# A minibinder at the strand edge of FliW

The starting design, a 69-residue minibinder, laid its third strand alongside a strand of its target, the flagellar assembly factor FliW from a Candidatus Pacearchaeota archaeon. All structures and binding effects described here came from computation, not measurement.

Target: MKVIGFNFNKVSIEKKTEDFKEIKVNAPSIDIRDIKQVKSPVFSMKEDVFEVKFTYSVKYLPDIAEVSLAGSMLLVVDQKVSKELAKEWKNKKVPAEQRLFILNIIVRKATLKAIELEDELNLPTHIHIPTIKEIKDQE

Starting design: DVYLFALLFASKMPKEAQKKLDDFYDNPDTKKSVKVEFKLPNGSKFTIIAERPTDDGENVLRFKFQLTN

The predicted pose of the binder on its target:
């Protein structure tokens, strides 16, 4: 199983108010919106290509800001996995191996993009970015 | 922070937590959401919320996760 494409088709950040005193960042929310078989870009008798549509969102409370990312990835899977993946998605299920693989790719790509947008609008990042610091004695 | 991503990808979830998630996955008609919490070795609490909401007229598979002390 491998990824042969990944694209964002929505990259959005909105600061809804400039006048705030307290801000809390929610944990990210990840949606797998659709999984469908698509035509292979290359002839293959043993592998199928699936498009996975997803979103990644971060909300800043109370109603201060929101990051909204949407996109898709192309997965190459063998025929056995292809059949299972199509069957499972009818019930909004993703087999465990594919689910972990998909989520890992989304998180890696979307976190980098979201942090860039958050920094651009001077919002605290939704994950901690480590700083260089001096090592201190334990007390 | 970095623990959130490592735990999402790691298979070190306690068996009780995994059983609740499996029940959610195995019963899509009757289990529309699940909340699972467990402690990490450092004492922090890791929370996973999985659900099948309707958003914009579509049924989706949603994951939310949080790390708290």
């Amino acid at each position: 199983m491998k990824v042969i494409g990944f694209n964002f088709n929505k990259v959005s950040i909105e600061k809804k108010t400039e006048d705030f005193k307290e801000i809390k960042v929610n944990a990210p929310s990840i949606d797998i919106r659709d999984i469908k078989q698509v035509k292979s870009p290359v002839f293959s008798m043993k592998e199928d290509v699936f498009e996975v549509k997803f979103t990644y969102s971060v909300k800043y409370l109370p109603d201060i800001a929101e990051v909204s990312l949407a996109g898709s990835m192309l997965l190459v899977v063998d025929q056995k996995v292809s059949k299972e993946l199509a069957k499972e998605w009818k019930n909004k299920k993703v087999p465990a191996e594919q689910r972990l693989f998909i989520l890992n790719i989304i998180v890696r790509k979307a976190t980098l993009k979201a942090i860039e947008l958050e920094d651009e609008l001077n919002l605290p990042t939704h994950i901690h970015i480590p700083t260089i610091k001096e090592i201190k004695d334990q007390e | 922070d970095v623990y959130l991503f490592a735990l999402l990808f790691a298979s070190k979830m306690p068996k009780e937590a995994q059983k609740k998630l499996d029940d959610f996955y195995d019963n899509p008609d009757t289990k529309k959401s699940v909340k699972v919490e467990f402690k990490l070795p450092n004492g922090s609490k890791f929370t996973i919320i999985a659900e099948r909401p309707t958003d914009d007229g579509e049924n989706v598979l949603r994951f939310k996760f949080q790390l708290t002390n």

Binder Leu61 and Phe63 made backbone hydrogen bonds with target Ile32 and Ile30, respectively. Binder Arg62 formed a salt bridge with target Asp31, and binder Asp55 and Glu58 paired with target Arg33. The binder's helices met target Arg99, Asn104 and Val107.

Each step made several replacements in the parent, the best design up to that point. Below, residues belong to the binder unless labelled as the target's.

## The helices and the hydrophobic face

Step 1 was Phe5→Tyr + Leu8→Ile + Phe63→Leu. In helix 1, Phe5 had rested on target Val107 and Leu8 had grazed target Leu100, while Phe63 packed against target Arg99 and Leu103. The variant's predicted binding was on par with the parent's, and the parent was kept. Tyr5 added target Pro28 and Ile127 to its contacts, and Ile8 made no steady contact. Leu63 kept its backbone bond and target Leu103 but lost target Arg99, as did the hydrogen bond from Tyr25. Gains and losses may have cancelled.

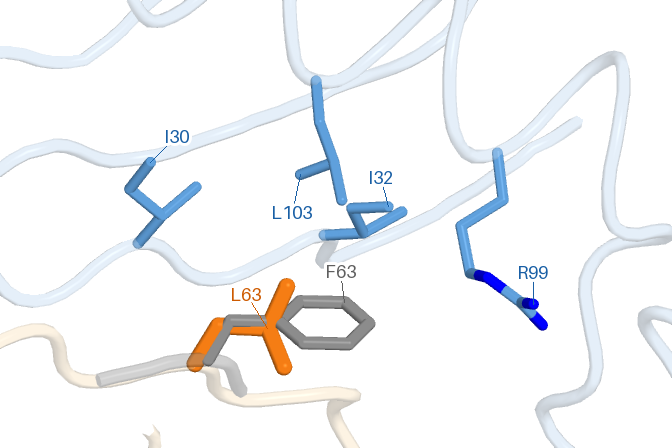
Phe63→Leu near target Ile30, Ile32, Arg99 and Leu103, with the old side chain in gray, the new one in orange and target residues in blue. Here and below, any dashes link polar atoms that lie close in one sampled model; the description keeps to bonds found in a majority of the models.

Step 2 was Ala10→Gly + Tyr25→Trp + Val60→Ile. Ala10 had no steady contact, Tyr25 in helix 2 packed on and hydrogen-bonded to target Arg99, and the loop residue Val60 lay against target Asp31 and Arg33. After these replacements the binder was predicted to bind more tightly, and it became the parent. Trp25 gave up that hydrogen bond but still packed on target Arg99, and it gained packing and a backbone hydrogen bond with target Lys93. Ile60 kept the same partners, and Gly10 had none. A broad indole suits the long aliphatic stems of lysine and arginine, a plausible but not isolated source of the gain.

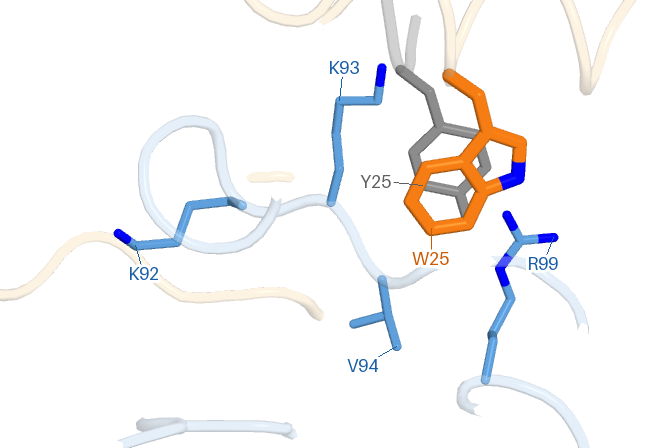
Tyr25→Trp beside target Lys92, Lys93, Val94 and Arg99.

Step 3, Tyr3→Phe + Leu8→Pro + Asn69→Asp, changed two terminal loop residues and one in helix 1, none in steady contact with the target. Its effect was to reduce predicted binding sharply, and it was dropped. No reliable pose emerged. Proline lacks the amide hydrogen that a helix needs, so Pro8 may have disturbed the fold.

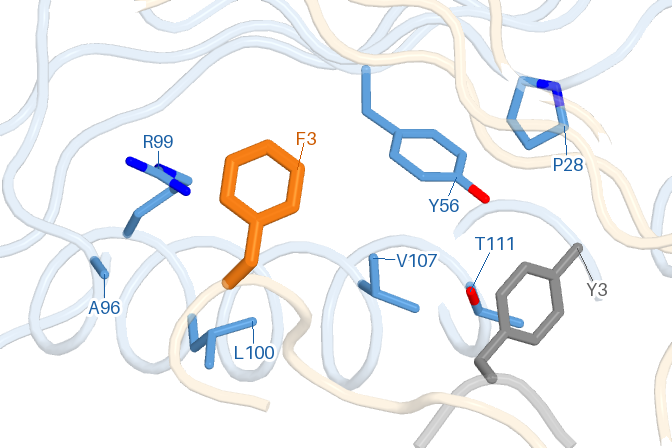
Tyr3→Phe, laid onto the earlier design's pose, with target Pro28, Arg99, Leu100 and Val107.

Step 4 was Leu4→Phe + Leu61→Phe + Phe63→Leu. Leu4 had no steady contact, Leu61 packed on target Ile32 and Trp89, and Phe63 on target Leu103. In terms of predicted binding, this was a move backward, and the parent stayed. Both backbone bonds survived, Phe4 reached target Val107, and Phe61 added target Lys92, Lys93 and Val94. However, the binder shifted, and Trp25 lost its packing on target Lys93. The bulkier ring at 61 may have displaced the binder, so new contacts need not mean a better fit.

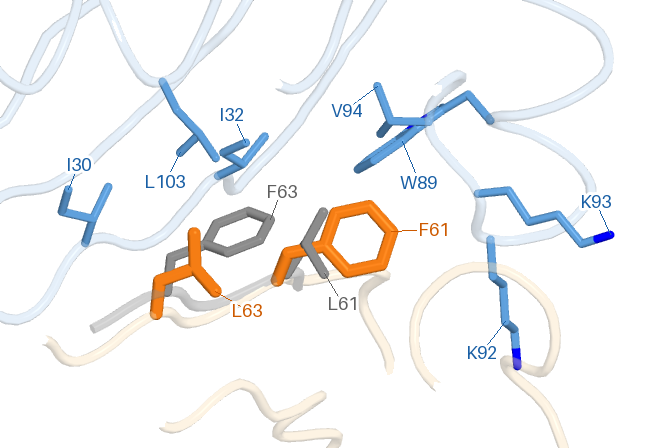
Leu61→Phe + Phe63→Leu among target Ile30, Ile32, Trp89, Lys92, Lys93, Val94 and Leu103.

## The charges around target Asp31, Arg33 and Lys92

Step 5 was Leu7→Phe + Asp55→Leu + Arg62→Tyr. Leu7 had no steady contact, while Asp55 and Arg62 formed salt bridges with target Arg33 and Asp31, respectively. The variant's modelled binding was far weaker than the parent's, and it was discarded. The complex could not be placed with confidence. Neutral side chains can make neither bridge, which probably mattered.

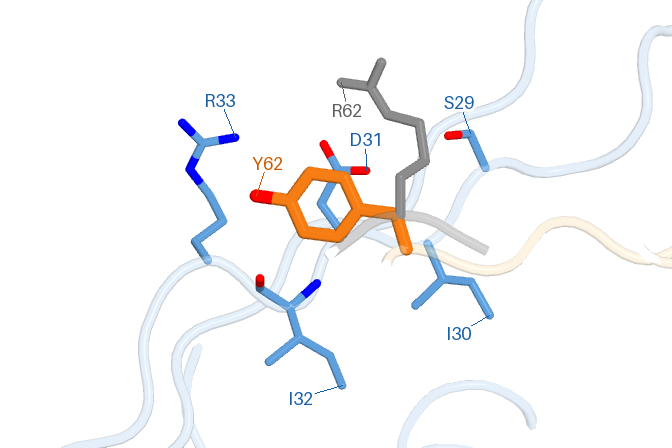
Arg62→Tyr, laid onto the earlier design's pose, opposite target Ser29 through Arg33.

Step 6 was Ser44→Trp + Arg62→Gln + Asn69→Ala. Of the old residues, only Arg62 steadily touched the target, at Asp31. After this change the binder was expected to bind far more loosely, so the parent remained. Its placement was again uncertain. Glutamine can hydrogen-bond but is shorter and uncharged, which pointed toward Arg62, though a bulky Trp44 in strand 2 could also have hurt.

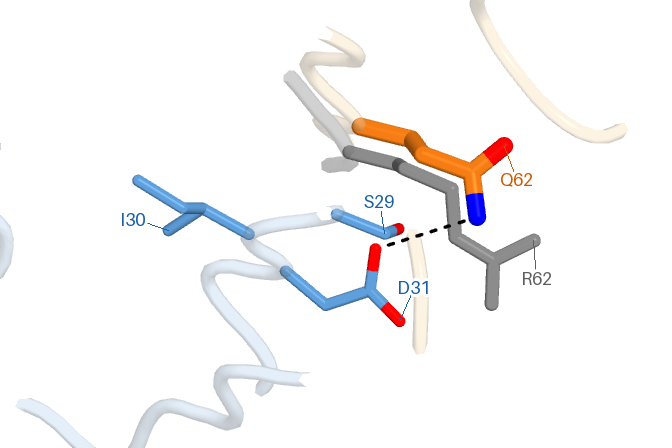
Arg62→Gln facing target Ser29, Ile30 and Asp31.

Step 7, Leu4→Asn + Asp29→Lys + Asn59→Glu, altered three loop residues. Leu4 had no steady contact, Asp29 brushed target Asn91, and Asn59 packed on target Lys92. The set improved predicted binding and was carried forward. The three positions kept much the same contacts. Elsewhere, Asp55 no longer sat close to the like charge of target Asp31, although Glu58 lost its bridge to target Arg33 and Arg52 its bond to the backbone of target Asn91. Reduced repulsion may have helped, as may an acid near target Lys92, though Glu59 showed no salt bridge.

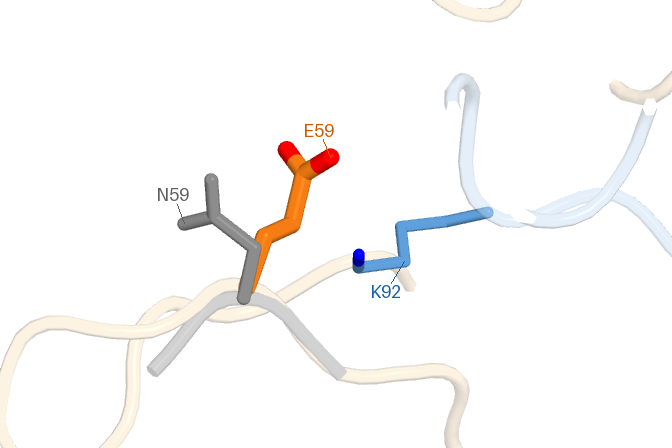
Asn59→Glu next to target Lys92.

Step 8 was Leu7→Met + Leu61→Met + Arg62→Lys. Leu7 lacked a steady contact, Leu61 lay on target Ile32 and Trp89, and Arg62 paired with target Asp31. For predicted binding this was a large setback, and it was not kept. No dependable complex was obtained, despite the conservative chemistry. Lysine preserves the charge but lacks arginine's flat group that can grip both carboxylate oxygens, and methionine is more flexible than leucine. Either difference could have counted.

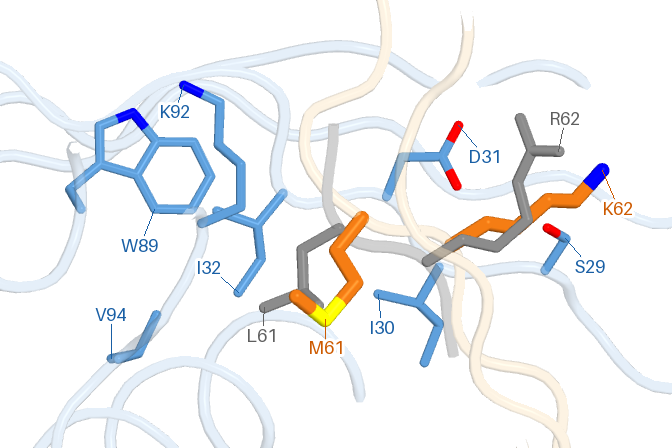
Leu61→Met + Arg62→Lys, laid onto the earlier design's pose, with target Asp31, Ile32 and Trp89.

Step 9 was Asp55→Glu + Leu61→Tyr + Arg62→Leu. The old residues had engaged target Arg33, the target's Ile32 and Trp89, and target Asp31, in that order. The variant's computed binding fell far below that of the parent, which was retained. The pose was unresolved. Glu55 preserved its charge, so crowding by Tyr61 and the missing bridge at 62 were likelier causes.

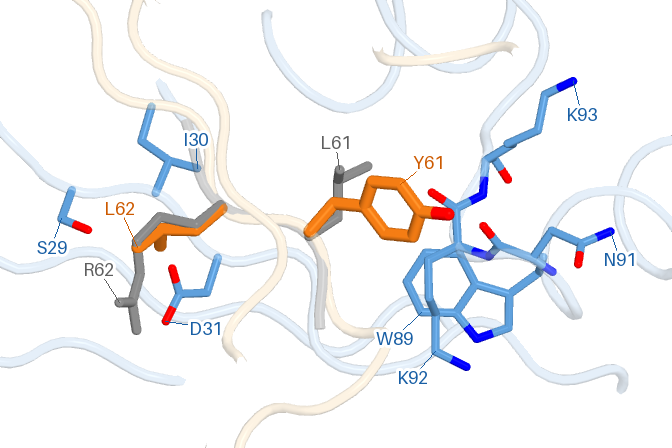
Leu61→Tyr + Arg62→Leu, laid onto the earlier design's pose, near target Asp31, Trp89 and Lys92.

## The periphery and strand 3

Step 10 was Phe5→Pro + Lys31→Ile + Ala50→Ile, in helix 1, a loop and strand 2. None of the three, not even Phe5 by now, steadily touched the target. After these replacements the binder was predicted to bind more tightly, and it became the new parent. The new residues made no steady contacts either, while packing on target Ile32 passed from Leu61 to Phe63. The contacts did not explain the gain. Proline is tolerated at the start of a helix and isoleucine favors strands, so a firmer fold was one possibility.

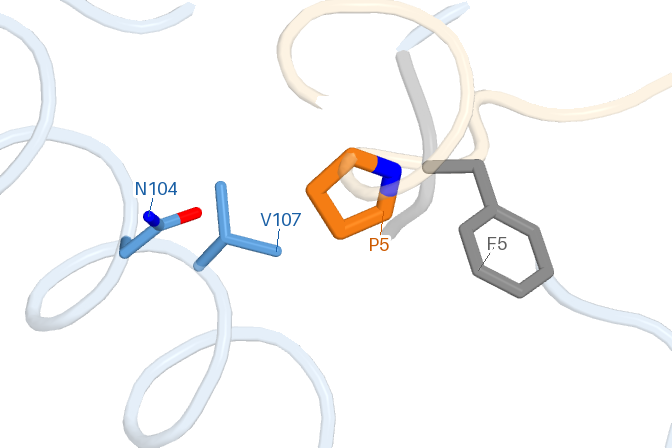
Phe5→Pro with target Asn104 and Val107.

Step 11 was Arg52→His + Ile60→Gln + Arg62→Lys. Arg52 packed on target Lys92 and bonded to its backbone, Ile60 lay on target Asp31 and Arg33, and Arg62 paired with target Asp31. The set greatly reduced predicted binding and was dropped. No trustworthy pose was found. Lys62 had now appeared in two such variants, again suggesting that charge alone was insufficient, though the shorter His52 and polar Gln60 might have shared the blame.

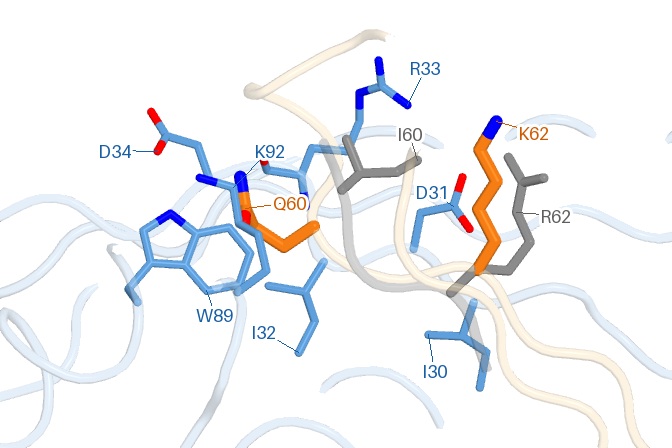
Ile60→Gln + Arg62→Lys, laid onto the earlier design's pose, across from target Asp31, Ile32 and Arg33.

Step 12 was Val2→Ser + Lys15→Pro + Lys64→Gln. Only Lys64, in strand 3, had a steady contact, with target Ser29. In terms of predicted binding, this was neither a gain nor a loss, and the parent stayed. Gln64 packed on the same serine, and the other two still lacked partners. Position 64 apparently did not need a positive charge.

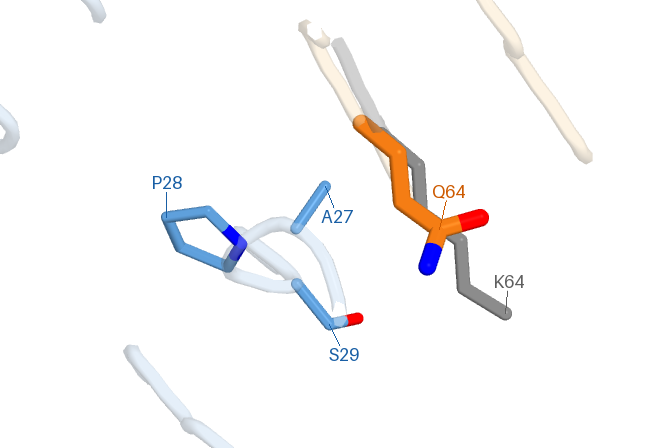
Lys64→Gln beside target Ala27, Pro28 and Ser29.

Step 13 was Tyr3→Phe + Leu61→Tyr + Phe63→Thr. In this parent, Tyr3 lay on target Pro28 and Val107, Leu61 on target Trp89, and Phe63 on target Ile32, Arg99 and Leu103. The variant's predicted binding was much weaker, and it was set aside. Its docking was uncertain. Small, polar threonine probably left the hydrophobic patch uncovered, while tyrosine may have overfilled the neighboring site.

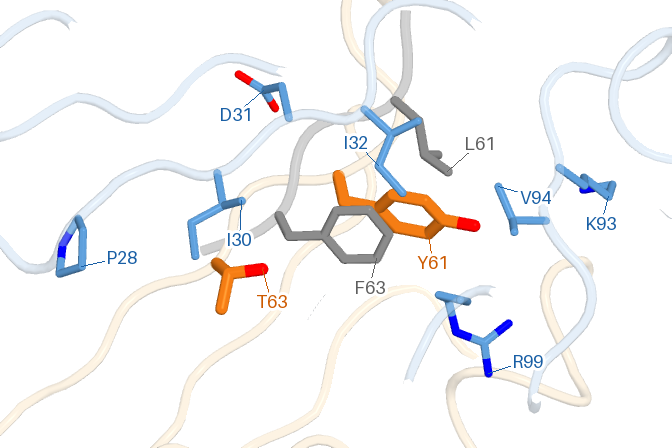
Leu61→Tyr + Phe63→Thr near target Ile30, Ile32, Val94 and Arg99.

## The target's Trp89 to Lys93 segment and its strand edge

Step 14 was Pro28→Ser + Arg52→Glu + Leu61→Gln. The binder's Pro28 had packed on target Asn91 and Lys93, Arg52 held target Lys92, and Leu61 met target Trp89. After this change, modelled binding was far looser, and the parent was kept. No convincing arrangement emerged. Glu52 could not donate arginine's hydrogen bond to the target backbone, and Gln61 put a polar group in a greasy site, so this whole contact region may have loosened.

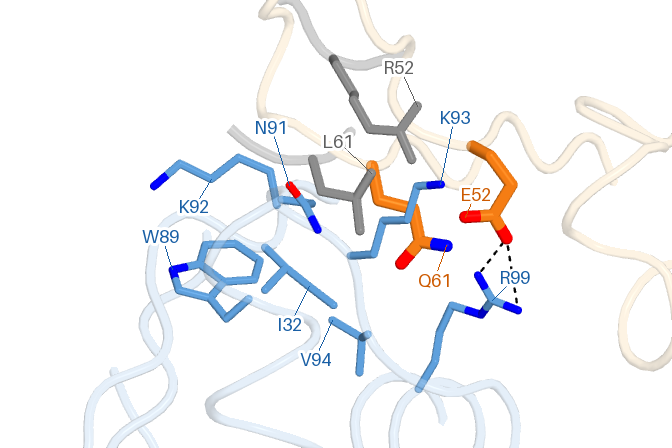
Leu61→Gln + Arg52→Glu with target Ile32, Trp89, Asn91, Lys92 and Lys93.

Step 15 was Pro5→Phe + Pro28→Asn + Arg62→Glu. Pro5 had no steady contact, Pro28 sat on target Asn91 and Lys93, and Arg62 bridged to target Asp31. The set cut predicted binding severely and was rejected. The binder had no reliable placement. Earlier parents had docked with Phe5, so repulsion between Glu62 and target Asp31, or loss of the rigid Pro28, was a likelier cause.

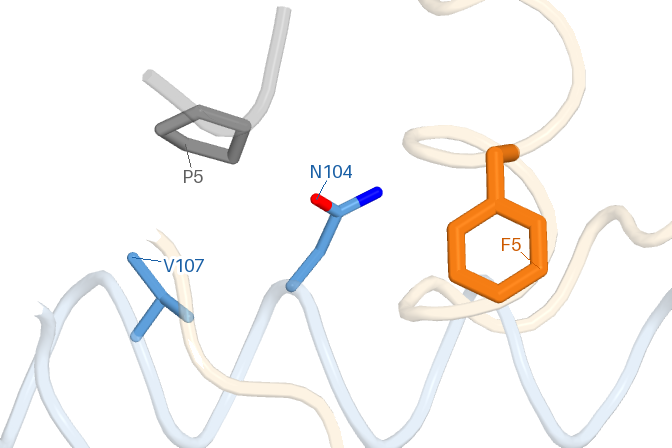
Pro5→Phe, laid onto the earlier design's pose, with target Asn104 and Val107.

Step 16 was Glu59→Val + Leu61→Tyr + Phe65→Met. The old residues had packed on target Lys92, Trp89 and Ile30, respectively. For predicted binding this was a long way backward, and the parent stood. The pose could not be established. Every variant carrying Tyr61 fared this way, consistent with limited room there, although it always came with other interface changes.

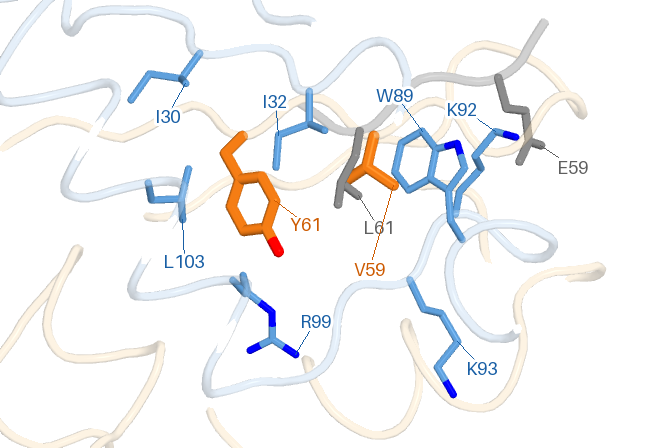
Leu61→Tyr + Glu59→Val, laid onto the earlier design's pose, near target Ile32, Trp89, Lys92 and Lys93.

Step 17 was Val2→Leu + Arg62→Leu + Lys64→Asp. Val2 had no steady contact, Arg62 paired with target Asp31, and Lys64 lay on target Ser29. The variant's computed binding was far weaker than the parent's, and it was not adopted. No well-defined complex resulted. Leu62 could not form the bridge, and Asp64 probably added negative charge to the strand face opposite target Asp31.

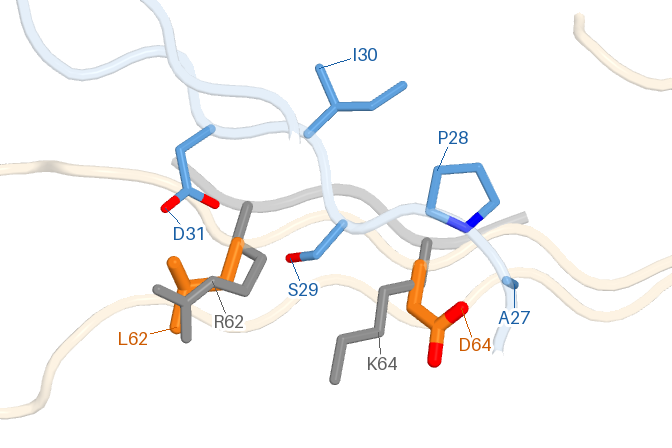
Arg62→Leu + Lys64→Asp, laid onto the earlier design's pose, along target Ala27 through Asp31.

## What the target asks of a binder

The best design came from step 10 and carried the replacements of steps 2, 7 and 10. Its interface was modelled with confidence, and its predicted binding was far better than the starting design's.

Final design: DVYNPALLFGSKMPKEAQKKLDDFWDNPKTIKSVKVEFKLPNGSKFTIIIERPTDDGEEILRFKFQLTN

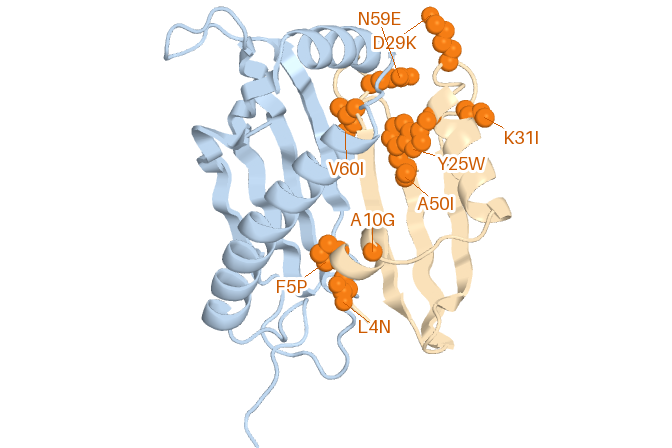
The whole final complex, with the target in pale blue, the binder in pale orange and side chains that differ from the start as orange spheres.

The predictions favored a binder strand paired with the backbone of target Ile30 and Ile32. They favored arginine at 62 opposite target Asp31, a medium-sized aliphatic residue such as Leu61 against target Trp89, and a large hydrophobe such as Phe63 over target Ile32, Arg99 and Leu103, with Phe65 on target Ile30. Position 64 accepted lysine or glutamine.

Around that strand, the favored design placed Asp55 and Ile60 at target Arg33, Arg52 and Glu59 at target Lys92, and the rings of Trp25 and Pro28 against target Lys93. Tyr3 and Phe9 covered target Val107 and Leu100, respectively.

The predictions disfavored every variant that replaced Arg62, even with lysine, and every one that replaced Leu61, whether with an aromatic, polar or more flexible residue. Variants with threonine at 63, proline at 8, or a substitute for Arg52 or Pro28 also fared poorly. Because replacements always came in groups, the repeated patterns at 61 and 62 gave the firmest guidance on what to avoid.